A nanobody against an ABM domain-containing protein

Our target is an ABM domain-containing protein from a Chloroflexota bacterium. The site spans helices, strands and a loop, and mixes hydrophobic side chains with acidic ones. Every structure and binding outcome here is a prediction, with no experimental measurement behind it.

Here is the target: MSQLNTIVIHVRAEQAEEFERRWAEEELPRWKQFHTEGKFISARFYRSEFGTDERPEVAKYVIAVEVPDMAAHAAHDADPGFQEWDREADRYQPEAPLVYGGDILHSVG

And here is the starting nanobody: EVQLVESGGGLVQPGGSLTLSCAASGSIRIILIMAWYRQAPGKKRELVAEISLTGSTKYMDSVKGRFTISRDNAKNSVYLQMNSLRAEDTAVYYCAALVPGRGGSLYLHWGQGTLVTVSS

The two are predicted to dock like this:
């Protein structure tokens, strides 16, 4: 049974454009490779444009990744580029990410 | 860095019991999931049981009712009580811990493994 892991990244609003650009340049190629290798079934990255907990000083970016299992997600640990990005991304974040993960119980589509 | 150290493996007769322990150490903010996996010779590593930060558990079907996972969050430790052991439970058992990164990555850390042998 596959898992869907959802991560909400908080980014200072004045740095949001820089964060988006760097993510696309530095992280997206590694995500494409993981998908090619079958480690990610699907992955999405988007900026939240509306939500019930909006704050004007904080942009929110949502990562949603479907993986075959928890161990498949762990391939991040083996890649120094992901580790470096993880450390660099902290500079943009006024608070820690929110993380929700679990088995997909039902799917339509 | 996070390190996991397992203990408690050994040789046991069918029907017997063992308790596996695993302690996590190092720079740890939070461990979302602690888990036990096992790998028998010639087979893929498989999830045996996992436990969330709040105590929710999952078990593989063949161990339900026989194995109990528990965790002590203050000690960053996870335990597997294995009862009514069978020959097919023979495997190397690995502790695993799911730790979030600051940029939204999820890291799964592994122990070195402890051997459980169930034989007559």
């Amino acid at each position: 049974m596959s898992q869907l892991n959802t991560i909400v990244i908080h980014v200072r609003a004045e740095q949001a454009e820089e964060f988006e650009r760097r993510w696309a340049e530095e992280e997206l190629p590694r995500w494409k490779q993981f998908h090619t290798e079958g480690k990610f079934i699907s992955a999405r990255f988007y900026r939240s444009e509306f939500g019930t907990d909006e704050r004007p000083e904080v942009a929110k970016y949502v990562i949603a990744v479907e993986v075959p299992d928890m161990a498949a997600h762990a391939a991040h640990d083996a890649d120094p580029g992901f580790q470096e990005w993880d450390r660099e991304a902290d500079r943009y974040q006024p608070e820690a990410p929110l993380v929700y993960g679990g088995d997909i119980l039902h799917s339509v589509g | 860095e996070v390190q996991l150290v397992e203990s408690g493996g050994g040789l046991v007769q069918p029907g017997g019991s063992l308790t596996l322990s695993c302690a996590a150490s190092g720079s740890i903010r939070i461990i979302l999931i602690m888990a036990w996996y096992r790998q028998a010779p010639g087979k893929k590593r498989e999830l045996v049981a996992e436990i969330s930060l709040t105590g929710s558990t999952k078990y593989m079907d063949s161990v339900k009712g026989r194995f109990t996972i528990s965790r002590d969050n203050a000690k960053n430790s996870v335990y597997l009580q294995m009862n009514s052991l069978r020959a097919e439970d023979t495997a190397v058992y690995y502790c695993a811990a799911l730790v979030p990164g600051r940029g939204g990555s999820l890291y799964l850390h592994w122990g070195q493994g402890t051997l459980v042998t169930v034989s007559s």

Numbering runs sequentially along each chain, not by an antibody scheme. At the start, CDR1 meets target Met70 and Val99, CDR2 reaches target Asp103, and CDR3 supplies the other contacts. Each variant mutates the best binder so far, which we call the working design.

We begin with glycine 103 to histidine and glycine 104 to glutamine, in CDR3. Gly103 hydrogen-bonds through its backbone to target Asp86, while Gly104 grazes target Ile7, Asp86 and Pro97. Were the binder to take on both, the predicted result would be weaker binding. His103 hydrogen-bonds to target Asp86 and Asp90, and Gln104 reaches Ile9 and Phe82, but binder Arg102 and Tyr107 lose packing, which may outweigh those gains.

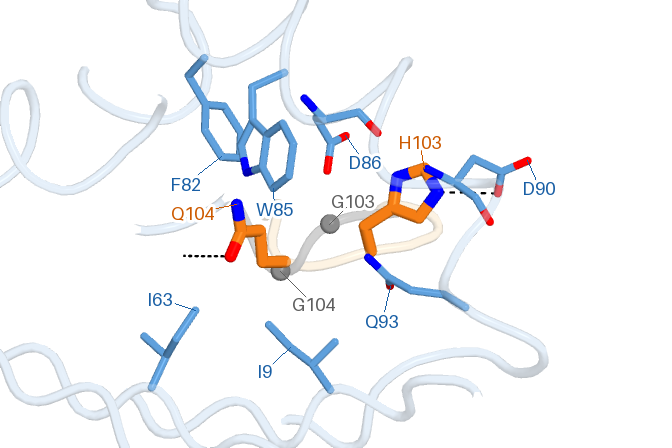
Glycine 103 to histidine and glycine 104 to glutamine near Phe82 and Asp86, with old side chains gray, new ones orange and target residues blue. Only one of the repeated predictions is pictured each time, with dashes for its possible hydrogen bonds; only those that persist from model to model count as bonds in the text.

Now take proline 100 to arginine and glycine 104 to methionine. Pro100 only brushes target Val99, and Gly104 has the same faint contacts. This pair likely favors complex formation, and it enters the working design. Met104 settles against target Ile7, Ile9, Trp23, Phe82 and Pro97, its backbone bonding to Asp86, and binder Arg102 gains a salt bridge to that aspartate. Arg100 hardly reaches the target, so filling the hydrophobic pocket is the plausible explanation, though neither mutation is tested alone.

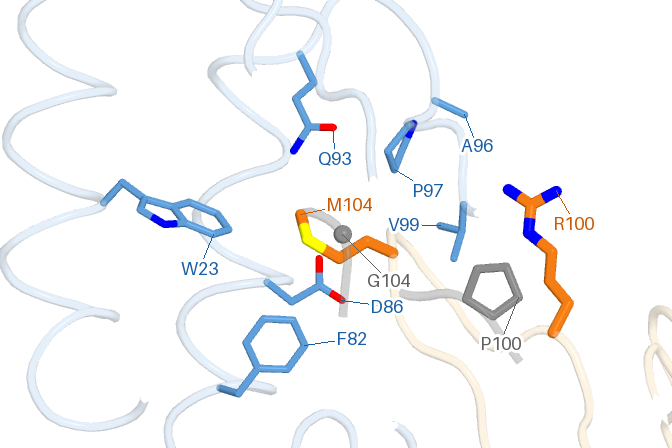
Glycine 104 to methionine and proline 100 to arginine, with target Trp23, Phe82 and Pro97.

Next come arginine 102 to lysine and methionine 104 to isoleucine. Arg102 forms salt bridges with target Asp86 and Asp90, and Met104 occupies the pocket. The predicted effect on binding: strongly unfavorable. Lys102 keeps the charge but neither bridge, and Ile104 finds target Val99 while missing Ile9 and Trp23. Even conservative swaps seem to sacrifice useful geometry.

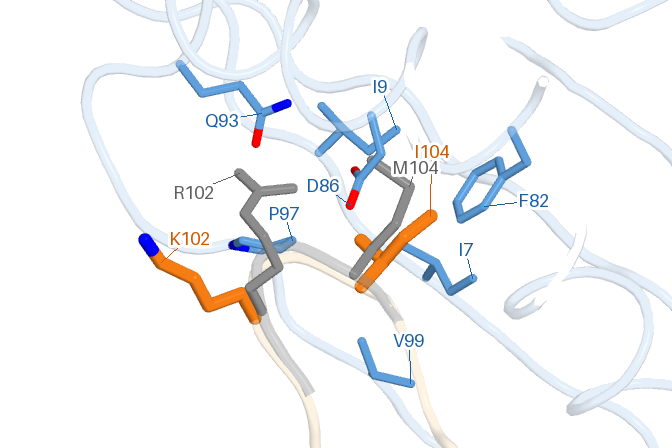
Methionine 104 to isoleucine and arginine 102 to lysine, with target Ile7, Phe82 and Asp86.

Another variant combines arginine 102 to lysine, methionine 104 to alanine and tyrosine 107 to valine. Besides the bridging and pocket residues, this replaces a hydrogen-bond partner of target Gln83. Applied to the working design, the set is predicted to disfavor binding. The bridges vanish, Ala104 packs only against target Pro97, and Val107 has no lasting contact. Alanine is probably too short for the pocket.

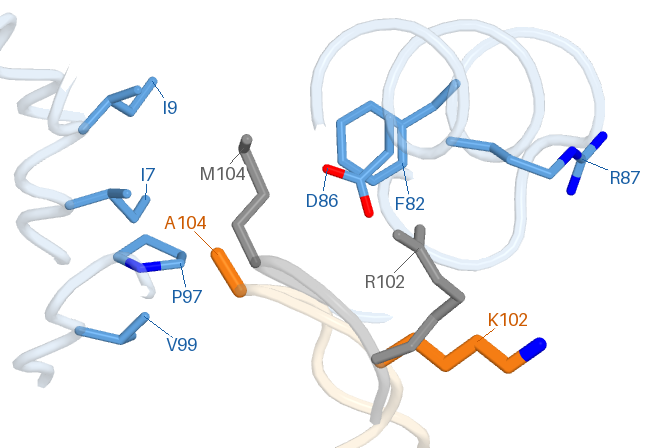
Methionine 104 to alanine and arginine 102 to lysine, with target Asp86 and Pro97.

Consider arginine 102 to aspartate, methionine 104 to asparagine and leucine 108 to phenylalanine. The old residues touch the target's aspartate pair, its pocket and its Ala71, respectively. The modelled interaction loses much of its strength against the working design. No reliable placement emerges, so contacts cannot explain this, although an aspartate facing aspartates would be expected to repel.

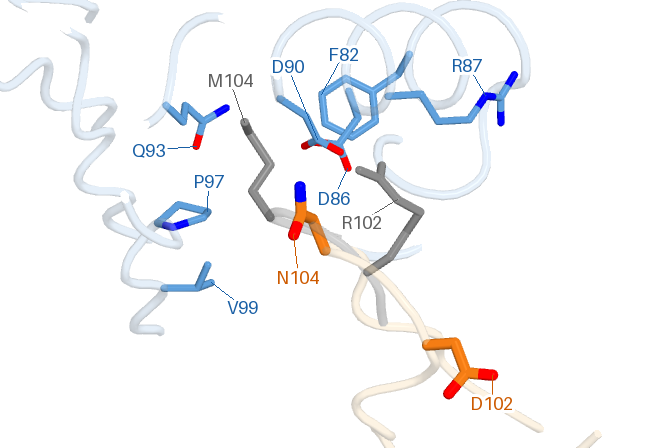
Methionine 104 to asparagine and arginine 102 to aspartate, laid onto the earlier pose near target Phe82, Asp86 and Asp90.

Across the three CDRs, we have isoleucine 33 to methionine, lysine 58 to glutamate and arginine 102 to tyrosine. Ile33 rests on target Met70, Lys58 pairs with target Asp103, and Arg102 holds its aspartates. Were the binder to adopt these, we would expect a large loss of binding. Its position is uncertain, but removing positive charge opposite both acidic patches is a reasonable suspect.

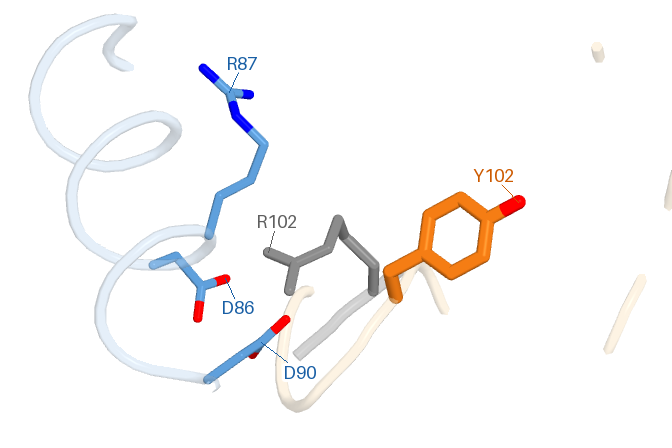
Arginine 102 to tyrosine, laid onto the earlier pose beside target Asp86, Arg87 and Asp90.

Within CDR3, take glycine 103 to valine and leucine 106 to isoleucine. Gly103 skims target Asp86 and Pro97, while Leu106 lies against His73 and Val99. These mutations likely disfavor complex formation, by a wide margin. Val103 adds packing, but Ile106 misses target Val99, and binder Arg102 loses its bridge to target Asp86. A side chain at binder position 103 may displace its neighbors.

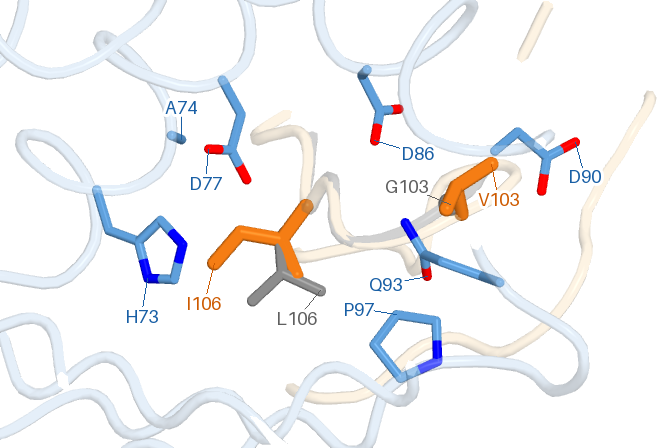
Leucine 106 to isoleucine and glycine 103 to valine, with target His73, Asp86 and Asp90.

Then come alanine 35 to glycine, methionine 104 to phenylalanine and serine 105 to isoleucine. Ala35 grazes target Met70, Met104 fills the pocket, and Ser105 hydrogen-bonds to target Gln83 and Asp86. The computed verdict: highly unfavorable. Phe104 misses target Ile7, Ile9 and Trp23, and Ile105 touches Asp77 and Phe82 without serine's hydrogen bonds. A rigid ring may not reach where flexible methionine does.

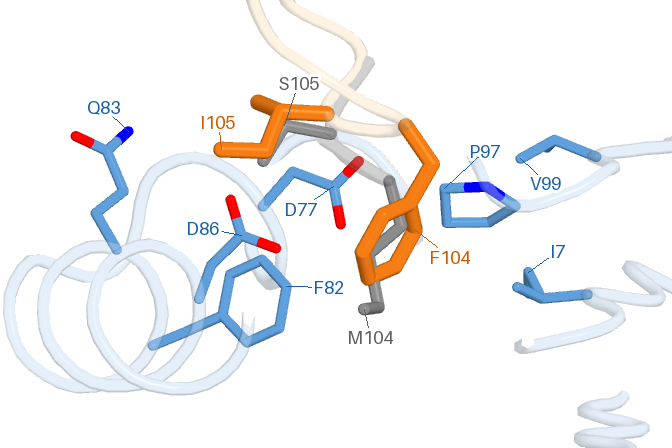
Methionine 104 to phenylalanine and serine 105 to isoleucine, with target Asp77, Phe82 and Gln83.

Now consider arginine 29 to tyrosine, serine 56 to tyrosine and tyrosine 107 to phenylalanine. The first two, in CDR1 and CDR2, have no stable contact, while Tyr107 hydrogen-bonds to target Gln83. Applied to the working design, these are predicted to favor binding, and all three carry forward. Phe107 packs against Gln83, and the new tyrosines stay unengaged. Packing may suit this spot better than a hydrogen bond, but the contacts do not settle which mutation helps.

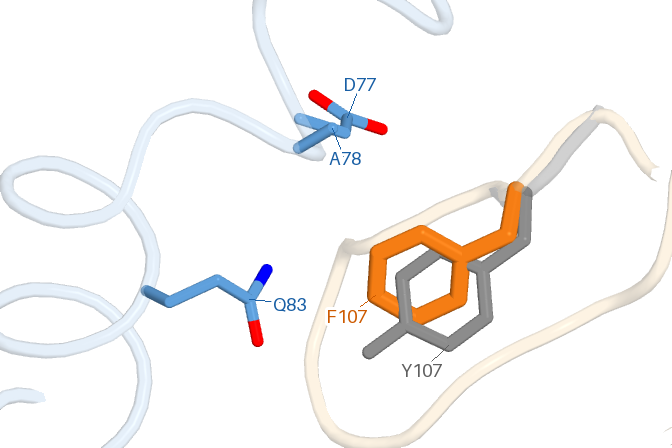
Tyrosine 107 to phenylalanine, with target Asp77, Ala78 and Gln83.

From there we have lysine 58 to leucine, arginine 102 to histidine and leucine 106 to lysine. The first two supply salt bridges, and Leu106 covers target His73 and Val99. The modelled interaction is far weaker than the working design's. The binder shifts, the bridges disappear, and Lys106 retains only His73. Lost charge pairing and a charge in a hydrophobic spot could both contribute.

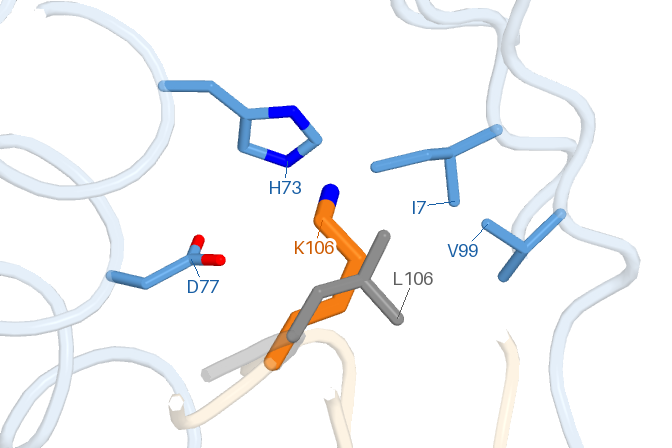
Leucine 106 to lysine, with target His73, Asp77 and Val99.

Take isoleucine 33 to leucine, glutamate 50 to alanine and arginine 102 to glycine. Ile33 packs against target Met70, Glu50 just brushes it, and Arg102 bridges the aspartates. Were the binder to accept these, predicted binding would fall sharply. Leu33 keeps its contact, whereas Gly102 scarcely meets target Asp86, which suggests the missing arginine matters without isolating it.

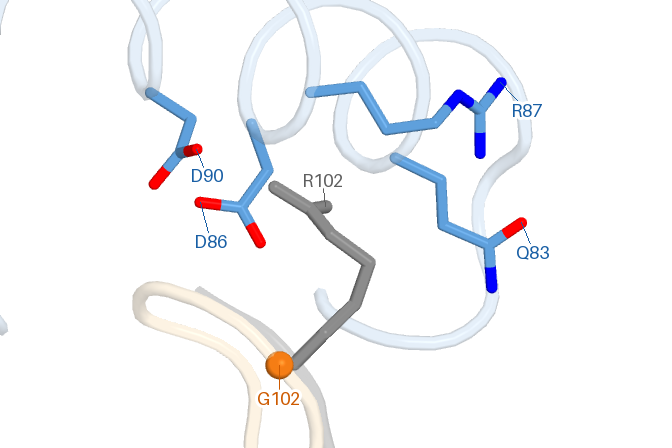
Arginine 102 to glycine, with target Asp86, Arg87 and Asp90.

Next are arginine 102 to asparagine, glycine 103 to asparagine and leucine 106 to alanine. The first two sit by target Asp86, the third against His73 and Val99. Together they likely disfavor complex formation severely. There is no dependable structure to inspect, though neutral asparagine cannot form salt bridges and alanine offers little packing surface.

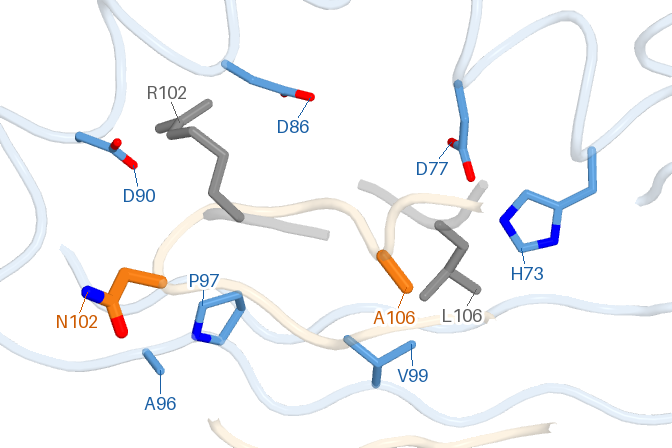
Leucine 106 to alanine and arginine 102 to asparagine, with target His73, Asp86 and Val99.

Three neighbors now change: glycine 103 to serine, methionine 104 to arginine and serine 105 to leucine. This stretch spans the pocket and target Gln83 and Asp86. The prediction for binding: very unfavorable. Arg104 packs only against target Pro97, Leu105 lacks serine's hydrogen bonds, and binder Arg102 loses its bridge to target Asp86. The hydrophobic pocket probably accommodates charge poorly.

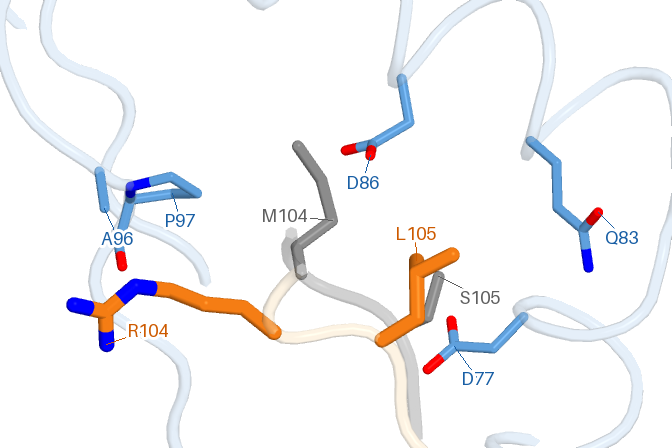
Methionine 104 to arginine and serine 105 to leucine near target Gln83 and Pro97, with the old binder laid onto the new pose.

Consider leucine 98 to isoleucine with phenylalanine 107 to tyrosine. The old residues lean on target Met70 and Gln83, respectively. Applied to the working design, the pair is expected to disfavor binding greatly. Ile98 still meets Met70, but binder Ile33 and framework Tyr37 lose it, and Tyr107 only grazes Gln83. Altered branching may unsettle the cluster around Met70, though the restored hydroxyl could also matter.

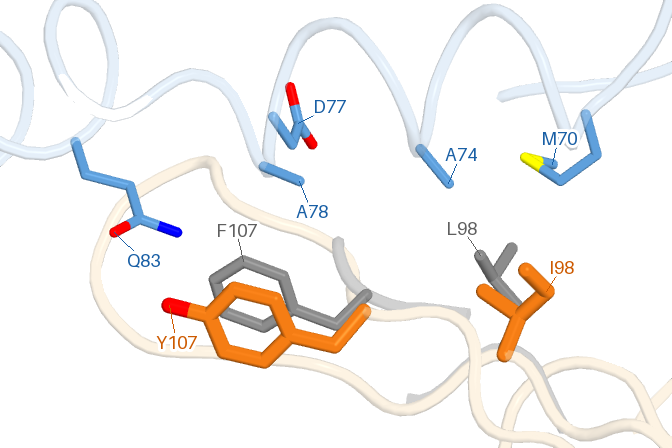
Phenylalanine 107 to tyrosine and leucine 98 to isoleucine, with target Met70 and Gln83.

Another variant brings glutamate 50 to arginine, serine 105 to aspartate and leucine 106 to phenylalanine. Glu50 skims target Met70, Ser105 touches Asp77, Gln83 and Asp86, and Leu106 covers His73 and Val99. The computed interaction loses a great deal of strength against the working design. The binding arrangement is unresolved, so repulsion between binder Asp105 and the target's aspartates remains a guess.

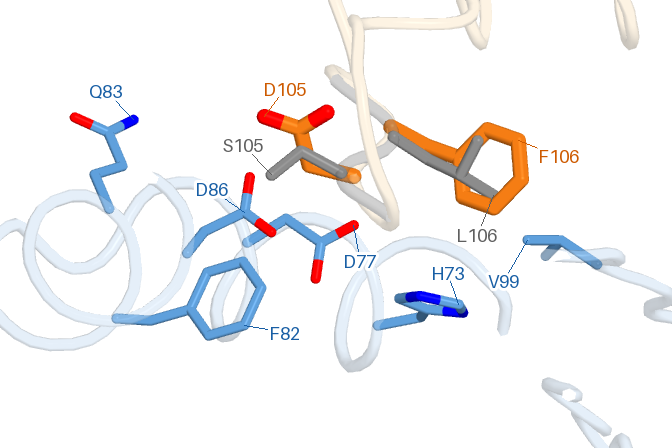
Leucine 106 to phenylalanine and serine 105 to aspartate, with target His73, Asp77 and Asp86.

Now take arginine 102 to leucine and phenylalanine 107 to glycine, replacing partners of the target's aspartate pair and its Gln83. Were the binder to take these on, the predicted result would be a steep loss of binding. It cannot be placed with confidence, perhaps because salt bridges and ring packing are removed together.

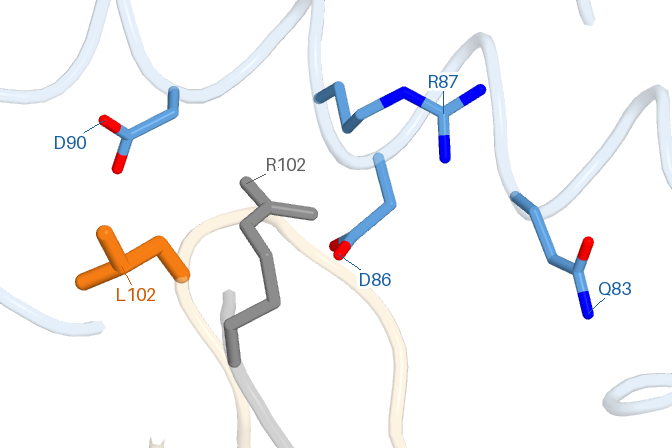
Arginine 102 to leucine, with target Asp86, Arg87 and Asp90.

The best design, then, carries arginine 29 to tyrosine, serine 56 to tyrosine, proline 100 to arginine, glycine 104 to methionine and tyrosine 107 to phenylalanine. It is predicted to bind far better than the start, with moderate confidence in its interface.

Its sequence is: EVQLVESGGGLVQPGGSLTLSCAASGSIYIILIMAWYRQAPGKKRELVAEISLTGYTKYMDSVKGRFTISRDNAKNSVYLQMNSLRAEDTAVYYCAALVRGRGMSLFLHWGQGTLVTVSS

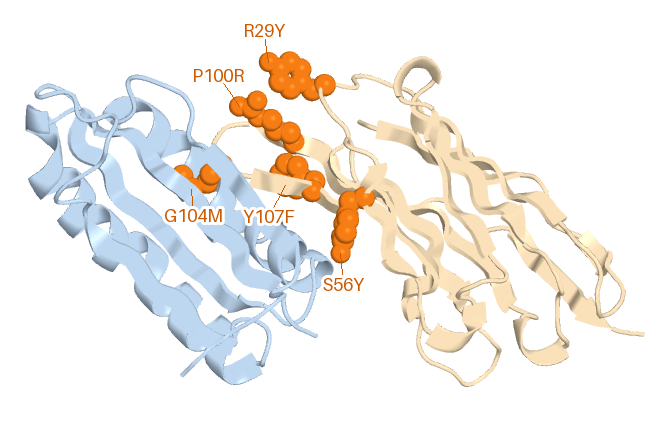
The whole final complex, with the target pale blue, the binder pale orange and side chains that differ from the start as orange spheres.

So what does this target want? Mutations always come in groups here, so lessons about single positions are inferences. The predictions favor a CDR3 with arginine at 102 for target Asp86 and Asp90, glycine at 103, and a long, flexible, nonpolar methionine at 104 for target Ile7, Ile9, Phe82 and Pro97. They favor a small hydrogen-bonding serine at 105, leucine at 106 against target His73 and Val99, and phenylalanine at 107 against target Gln83. Nearby, binder Ile33, Tyr37 and Leu98 gather around target Met70, and binder Lys58 pairs with target Asp103.

The predictions argue against replacing the binder's Arg102, even with lysine, adding a side chain at 103, or putting a short, branched, aromatic or polar residue at 104. They also discourage setting acids opposite the target's aspartates, and assuming that isoleucine can stand in for leucine.